The target is an SRPBCC family protein from Methanosarcinales. The site spans its beta sheet, the exposed edge of its first strand and a neighbouring helical surface. The starting design, a 78-residue minibinder, pairs a strand with that edge and lays helices on either side.

Target sequence: MITSKIKFTVKASVEVVWAYLEDVRNYACTIPGCVSCKPTGYDTHHWLFDFRVGPFVKRMEIRGKTIELDPPHYGKWIGHSDDAIVSGETTIKSLENGNTGVMYTMEIEPESIILKCLTPLIKEKMVKDLKQYARNVKNHLE

Starting binder: MSPLERWAAENGIDINADITTTIYLDDDEDPEYDELDRQARERQAASNNGTPRTKEDHRQLMQRYKNDDDREYGRPPQ

Predicted structure:
């Protein structure tokens, strides 16, 4: 399992940050590779995600479920595709200066032998994408 | 056994490795960032039923979710 976690600060209140992060209309411009995210039930959702790691290039369909939600501070979801099982976890808090601290944890468990053999490249992609995610959030809200 | 597995072994890739990376966007560590980890763990610990407490429990939960969804859950939610 490959786990990557990013921590960053946003110059906005926790309520503003949470409202931005929870709004699915923002996902395609914020999350690298995200094409769409649609609710499919009360706690389920369907993602289209353009995934590129070395020779592996695929538009992945991910069926996900929110398994924990505590607005405006915490959300956790899990999902799967043909090639991998994935999860995401968002934690935010007010800082003493009125800014918001954000932590996002992404986990990928490769299921296909192709992805398992690309583990170092998947880790490298995760690091790059999480940095871009954090910059996108800051750029929009600051 | 497969040609791809052989290539991975020849290039020093452990396909079964667990890898964890923590990123601080501006290369700044801050004690308040460690508070985020503590708060996340507290919420996980306070959650009712099915919240994983170990990495293996989390992997098993993710696998169960995939297996259940692949059986094509009933059309509408309950």
């Amino acid at each position: 399992m490959i786990t990557s976690k990013i921590k960053f600060t946003v110059k906005a209140s926790v309520e503003v940050v949470w409202a931005y992060l929870e709004d699915v209309r923002n996902y395609a411009c914020t999350i690298p590779g995200c094409v769409s995210c649609k609710p499919t039930g009360y706690d389920t959702h369907h993602w289209l995600f353009d995934f590129r790691v070395g020779p592996f290039v695929k538009r992945m369909e991910i069926r996900g479920k929110t398994i924990e939600l505590d607005p405006p501070h915490y959300g956790k979801w899990i999902g799967h595709s043909d090639d991998a099982i994935v999860s995401g976890e968002t934690t935010i808090k007010s800082l003493e200066n009125g800014n918001t601290g954000v932590m996002y944890t992404m986990e990928i468990e490769p299921e296909s032998i192709i992805l398992k053999c690309l583990t170092p490249l998947i880790k490298e992609k995760m690091v790059k994408d999480l940095k871009q995610y954090a910059r996108n959030v800051k750029n929009h809200l600051e | 056994m497969s040609p791809l597995e052989r290539w991975a072994a020849e290039n020093g890739i452990d396909i079964n490795a667990d890898i964890t990376t923590t990123i601080y966007l501006d290369d700044d560590e801050d004690p308040e960032y460690d508070e985020l980890d503590r708060q996340a763990r507290e919420r996980q610990a306070a959650s009712n039923n099915g919240t994983p407490r170990t990495k293996e429990d989390h992997r098993q939960l993710m696998q169960r979710y995939k297996n259940d969804d692949d059986r094509e859950y009933g059309r509408p939610p309950q």

All structures and outcomes here are computed predictions, and none has been measured experimentally. Each step mutates the current lead, initially the starting binder, and is compared with it.

Q: Step 1 combines Tyr33Ile and Ala40Ser in the binder's second helix. Tyr33 rests against target Lys7 and Phe8 and hydrogen-bonds to Thr9, while binder Ala40 only grazes the sheet. Should I prioritize this pair?

A: There is no particular reason to, as predicted binding is about the same. Ile33 trades the hydrogen bond for packing against target Thr9, Gly101 and Met103, possibly an even exchange, and Ser40 makes little contact. Neither is kept.

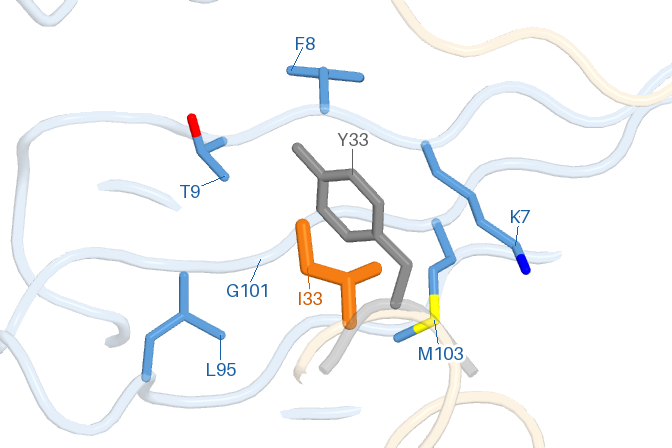
Tyr33Ile, with the old side chain gray, the new one orange, and target Lys7, Phe8, Thr9 and Met103 among the residues in blue. Each close-up shows one of several predicted models, with close polar atoms joined by dashes; the text goes by what most predictions agree on, which may be fewer bonds.

Q: Step 2 is Arg43Tyr, in the second helix. Arg43 forms a salt bridge with target Asp70 and leans on Tyr74. Is the mutation beneficial, detrimental or neutral?

A: It is predicted to be beneficial, and gives the new current lead. Tyr43 hydrogen-bonds to target Asp70 and lies against both Asp70 and Tyr74. This patch may value a broad, uncharged packing surface above a flexible charged partner.

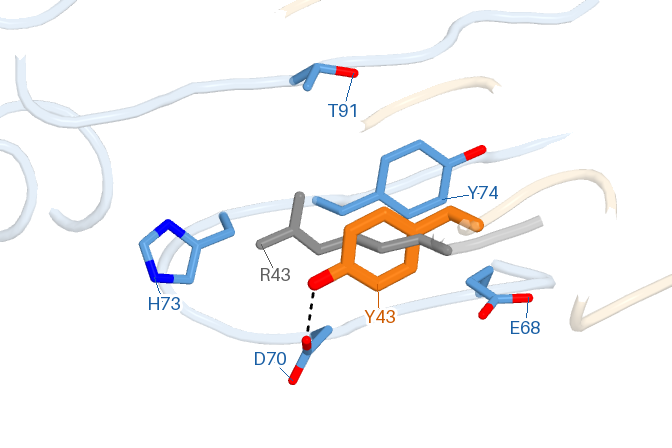
Arg43Tyr beside target Asp70, His73 and Tyr74.

Q: Step 3 is Leu25Tyr, in the loop after the binder's strand. Leu25 shares a backbone hydrogen bond with target Lys7 and touches Phe8, Lys131, Ala134, Arg135 and Lys138. Would the result be a stronger or weaker binder?

A: Neither, by prediction, so the lead stays. Tyr25 retains these contacts except target Lys131, suggesting that a ring fits here without adding much.

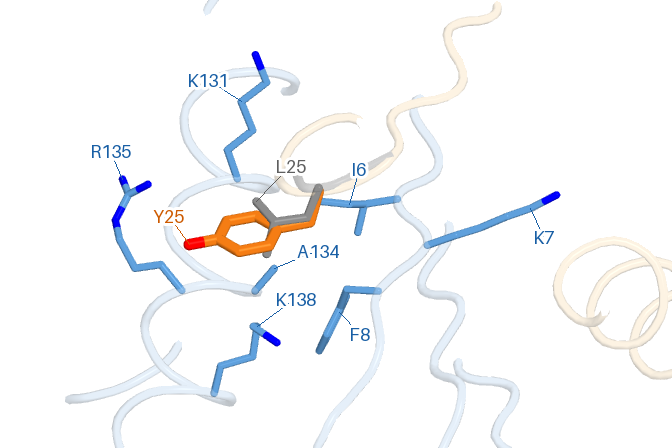
Leu25Tyr near target Phe8, Ala134, Arg135 and Lys138.

Q: Step 4 pairs Tyr33Ile with Tyr43Arg. Binder Tyr33 contacts target Lys7, Phe8 and Thr9, and binder Tyr43 contacts target Asp70 and Tyr74. Does the pair improve or worsen binding?

A: It worsens predicted binding and is dropped. Ile33 packs but gives up hydrogen bonding to target Thr9, and Arg43 finds no stable partner. Undoing step 2 is a plausible cause, though this pair alone cannot assign the blame.

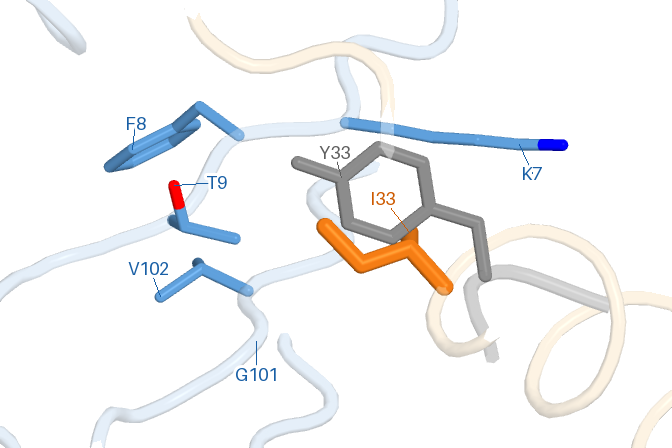
Tyr33Ile beside target Lys7, Phe8, Thr9 and Gly101.

Q: Step 5 makes Tyr33Ile alone, removing the ring that touches target Lys7 and Phe8 and the hydrogen bonding to Thr9. Does it deserve priority?

A: Not especially, since modelled binding is essentially unchanged, and Tyr33 stays. Ile33 sits against target Lys7, Thr9 and Leu95, which may compensate. This points to Tyr43Arg as the main liability in step 4.

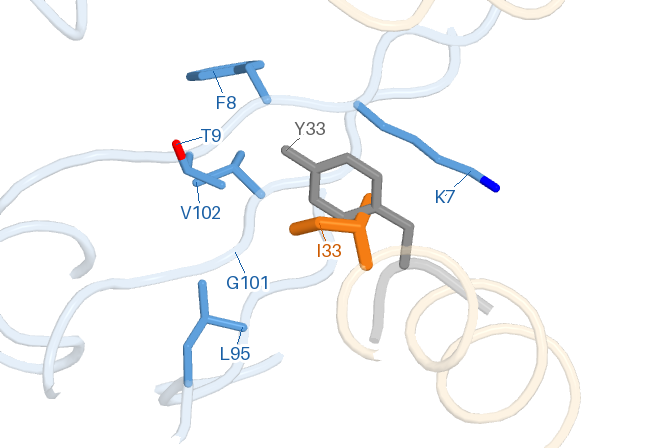
Tyr33Ile near target Lys7, Thr9 and Leu95.

Q: Step 6 combines Asp18Tyr in the strand with Leu61Ile in the third helix. Asp18 hydrogen-bonds to the backbone of target Met1, and binder Leu61 meets target Ile78. Which label fits: beneficial, detrimental or neutral?

A: Neutral is the prediction, and neither is kept. Tyr18 packs against target Met1, whose backbone now pairs with binder Ala17, while Ile61 scarcely reaches target Ile78. Small gains and losses may cancel.

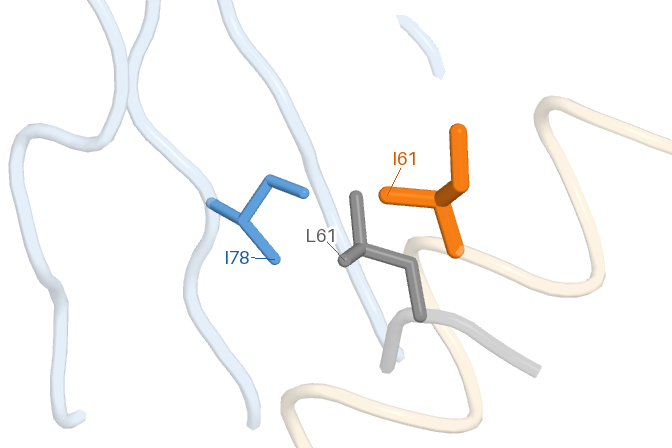
Leu61Ile beside target Ile78, with the old binder laid onto the new pose.

Q: Step 7, Leu61Met, replaces the same leucine next to target Ile78. Would you call the result stronger or weaker?

A: Its predicted binding is comparable, so Leu61 stays. The longer, flexible methionine reaches target Ile67 as well as Ile78, but the extra reach seems to earn little.

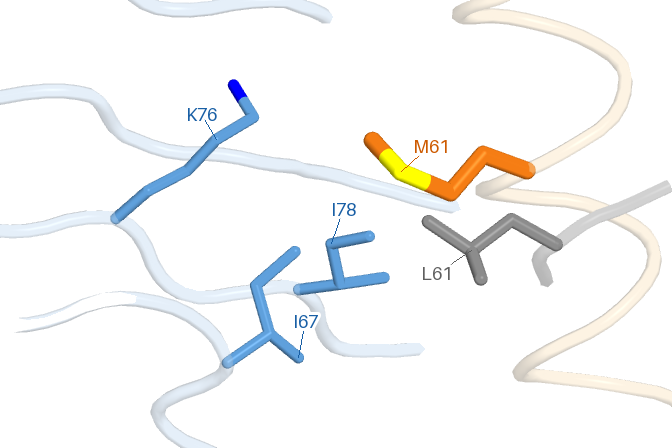
Leu61Met near target Ile67, Lys76 and Ile78, with the old binder laid onto the new pose.

Q: Step 8 is Gln39Met, in the second helix. Gln39 touches target Thr91 and hydrogen-bonds to the backbone of Ile92. Can you tell whether binding improves or worsens?

A: It looks neutral in the model and is not adopted. Met39 lies against target His73, Thr91 and Lys93, so added packing may offset the lost hydrogen bond.

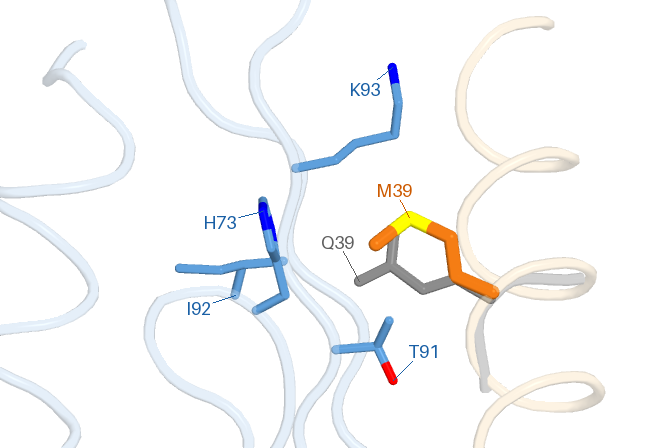
Gln39Met among target His73, Thr91, Ile92 and Lys93.

Q: Step 9 is Asp37Trp, also in the second helix. Asp37 forms salt bridges with target Lys5 and Lys7 and touches Met103. Should I prioritize this mutation?

A: No, deprioritize it, because predicted binding falls. Trp37 rests on target Lys5 and Met103, but the salt bridges are gone. An uncharged ring probably cannot replace a carboxylate between these lysines.

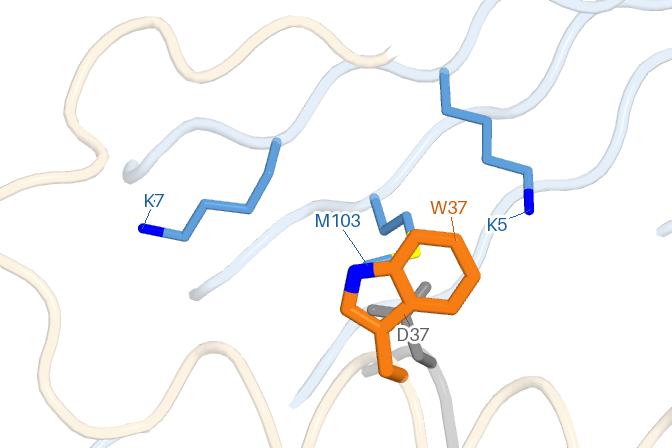
Asp37Trp beside target Lys5, Lys7 and Met103.

Q: Step 10 is Arg53Asn, in the loop before the third helix. Arg53 lies near target Lys76, another positive charge. Would you label it beneficial, detrimental or neutral?

A: Neutral, as computed, so Arg53 remains. Asn53 makes no lasting target contact, and any repulsion it relieves was probably minor.

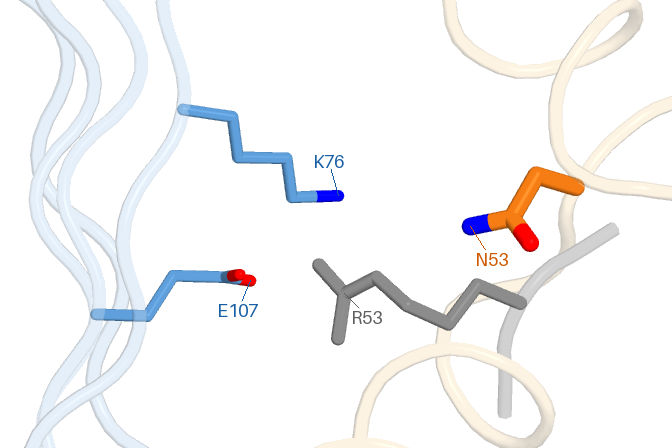
Arg53Asn with target Lys76 and Glu107.

Q: Step 11 combines Tyr43Met with Met62Leu. Tyr43 engages target Asp70 and Tyr74, while Met62, in the binder's third helix, touches target Ile78 and Ile85. Is the result a stronger or weaker binder?

A: Neither is expected, and the lead stays. Met43 still packs against target Asp70 and Tyr74 without a hydrogen bond, and binder Leu62 contacts target Ile78, Ile85 and Val86. Packing may be what counts at position 43, although the mutations could mask each other.

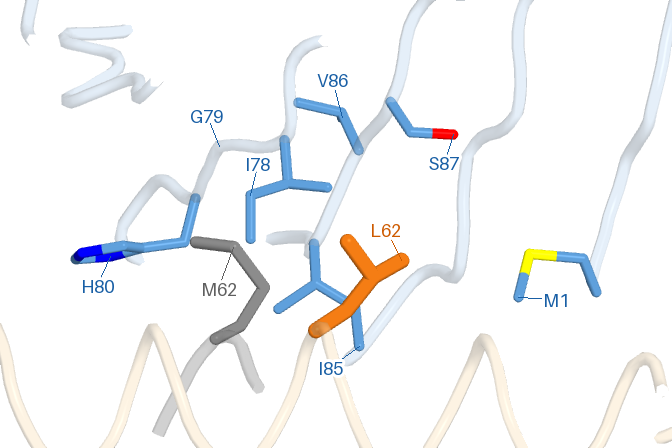
Met62Leu near target Ile78, Ile85 and Val86.

Q: Step 12 is Tyr73His, in the third helix, where the tyrosine only brushes target Arg63. Does it improve or worsen binding?

A: It improves predicted binding and joins the current lead. Binder His73 also hardly reaches target Arg63, so local contacts do not explain the gain. Elsewhere, target Glu68 gains a hydrogen bond from binder Ser47 and a salt bridge from binder Arg53, but both also appear in neutral steps.

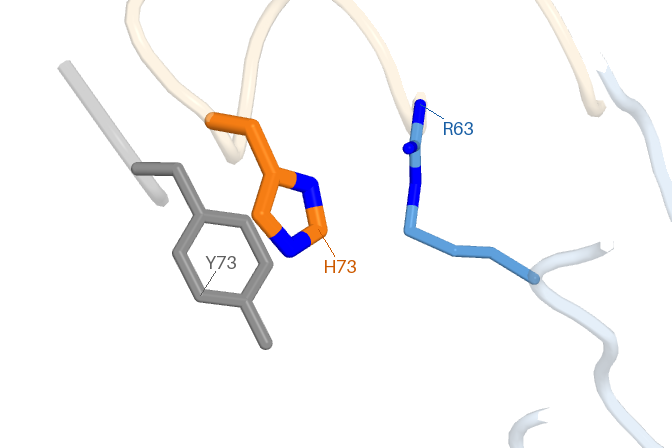
Tyr73His near target Arg63, with the old binder laid onto the new pose.

Q: Step 13 pairs Asp18Asn with Asp37Met. The first aspartate hydrogen-bonds to the backbone of target Met1, and the second bridges target Lys5 and Lys7. Should this variant be high on my list?

A: No, predicted binding falls sharply. Asn18 preserves its hydrogen bond, whereas Met37 loses the salt bridges and settles against target Lys5 and Met103. Step 9 makes position 37 the likelier culprit, but Asp18Asn may contribute.

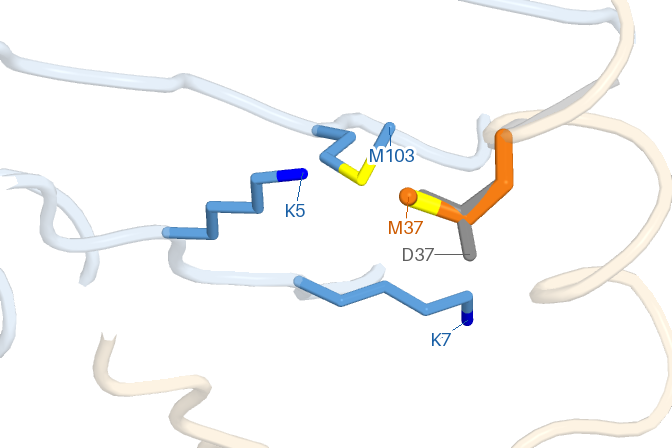
Asp37Met beside target Lys5, Lys7 and Met103.

Q: Step 14, Asp37Ala, shortens that same partner of target Lys5 and Lys7 to a methyl group. Is this beneficial, detrimental or neutral?

A: It is detrimental in the model, so Asp37 stays. Ala37 touches only target Met103. With small and large replacements alike falling behind, the missing negative charge is a likelier explanation than crowding.

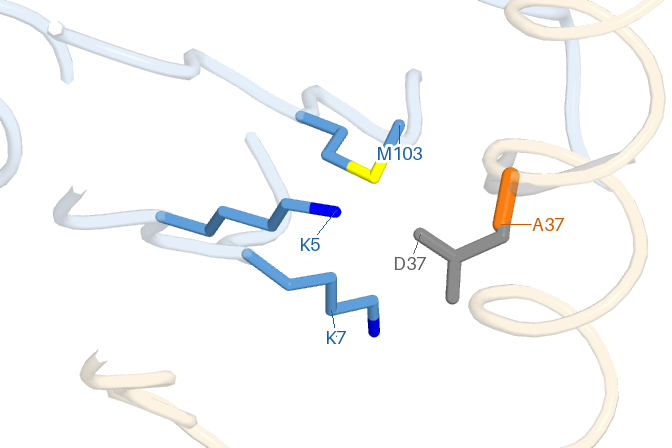
Asp37Ala with target Lys5, Lys7 and Met103.

Q: Step 15 is Ile23Leu, in the strand. Ile23 pairs its backbone with target Lys5 and Lys7 and nestles against Ile6, Val127, Leu130 and Lys131. Would binding be stronger or weaker?

A: It is predicted to be comparable, and Ile23 is retained. Leu23 preserves the pairing and the packing, apart from target Lys131. A similarly sized aliphatic side chain apparently serves equally well.

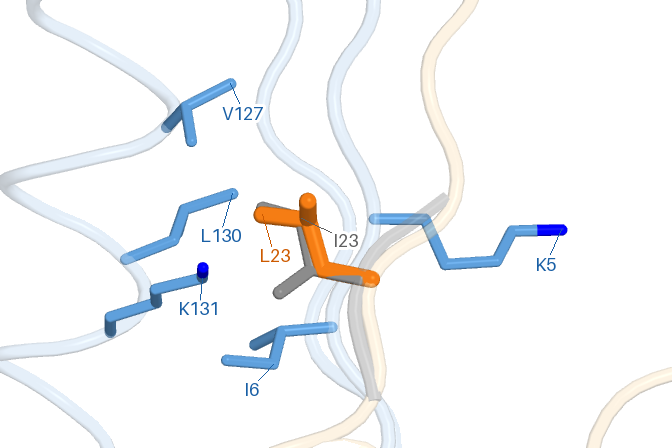
Ile23Leu among target Ile6, Val127, Leu130 and Lys131.

Q: Step 16 is Leu36Tyr, in the second helix. Leu36 sits on the target's sheet, over Thr91 to Lys93 and Gly101 to Met103. Will binding improve or worsen?

A: Predicted binding worsens greatly, and the mutation is dropped. Tyr36 covers much the same patch, losing target Ile92 and reaching Lys7, while binder Leu25 loses target Lys131, Ala134 and Arg135. The larger ring may fit poorly and shift the binder's seating.

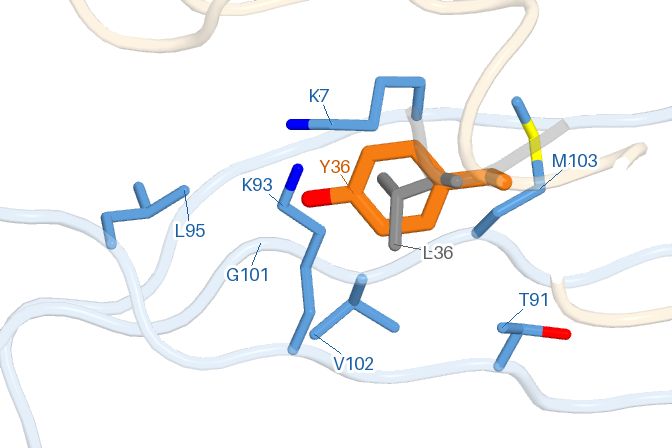
Leu36Tyr near target Lys7, Thr91, Lys93, Gly101 and Met103.

Q: Step 17 combines Ile23Trp and Ala40Tyr. Ile23 contacts target Ile6, Val127, Leu130 and Lys131, and binder Ala40 now rests on target Thr91. Should I prioritize making it?

A: No, expected binding drops. Trp23 keeps its backbone pairing but loses target Ile6 and Leu130. Binder Tyr40 hydrogen-bonds to target Glu89 and touches Met103. Either ring could be too bulky, and their effects cannot be separated.

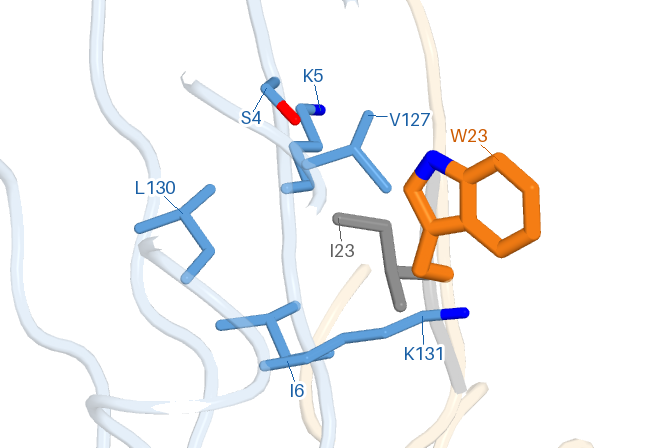
Ile23Trp near target Ile6, Val127, Leu130 and Lys131.

Q: Step 18 combines Thr22Tyr in the strand with His58Glu in the third helix. Thr22 skims target Lys5 and Lys7, and binder His58 lies against target Glu107. Which label applies: beneficial, detrimental or neutral?

A: Beneficial, by prediction, and both enter the current lead. Tyr22 packs against target Lys5, while binder Glu58 forms a salt bridge with target Lys76 despite lying near the target's acidic Glu89 and Glu107. Binder Leu25 loses its backbone bond to target Lys7. The new packing, the salt bridge or both may outweigh these costs.

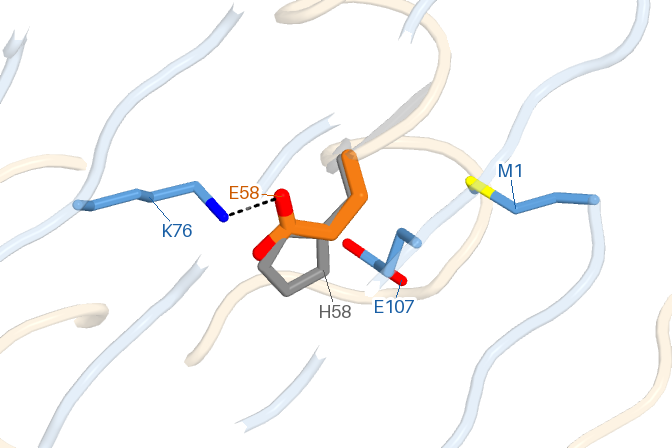
His58Glu near target Met1, Lys76 and Glu107.

Q: Step 19 is Asn49Gly, at a loop residue with no persistent target contact. Would you expect a stronger or weaker binder?

A: Neither, as computed binding is much the same, and the lead stays. Gly49 does not engage the target either, which probably explains the indifference.

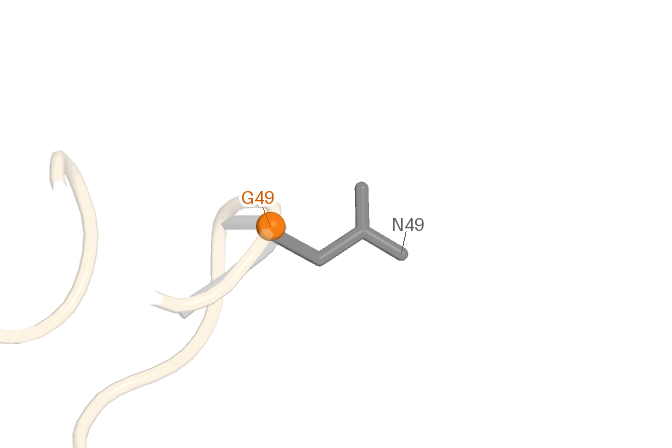
Asn49Gly, with no target residue close enough to be drawn.

The best design overall is the lead from step 18, carrying Thr22Tyr, Arg43Tyr, His58Glu and Tyr73His. It is predicted to bind far better than the start, and its interface is modelled with confidence.

Final binder: MSPLERWAAENGIDINADITTYIYLDDDEDPEYDELDRQAREYQAASNNGTPRTKEDERQLMQRYKNDDDREHGRPPQ

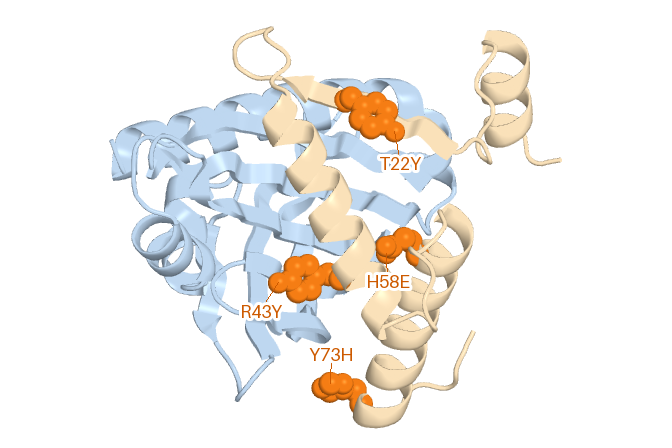
The final complex, with the target pale blue, the binder pale orange and side chains that differ from the start as orange spheres.

The predictions favor a binder whose strand pairs with the target's edge through Ile19, Thr21 and Ile23, with helices covering the adjacent surfaces. The clearest side-chain preferences are in the binder's second helix: leucine at 36 against the sheet, and a negative aspartate at 37 facing target Lys5 and Lys7. Binder position 43 favors tyrosine over arginine, with methionine tolerated alongside Met62Leu, and position 23 accepts isoleucine or leucine. Binder Tyr22 and Glu58 are favored as a pair, and histidine at binder position 73 helps for reasons the contacts leave unclear.

Binder positions 25, 33, 39, 49, 53 and 61 tolerate the replacements tried without a predicted gain. The predictions argue against removing the charge at 37, putting tyrosine at 36, or placing large aromatic rings at 23 and 40 together.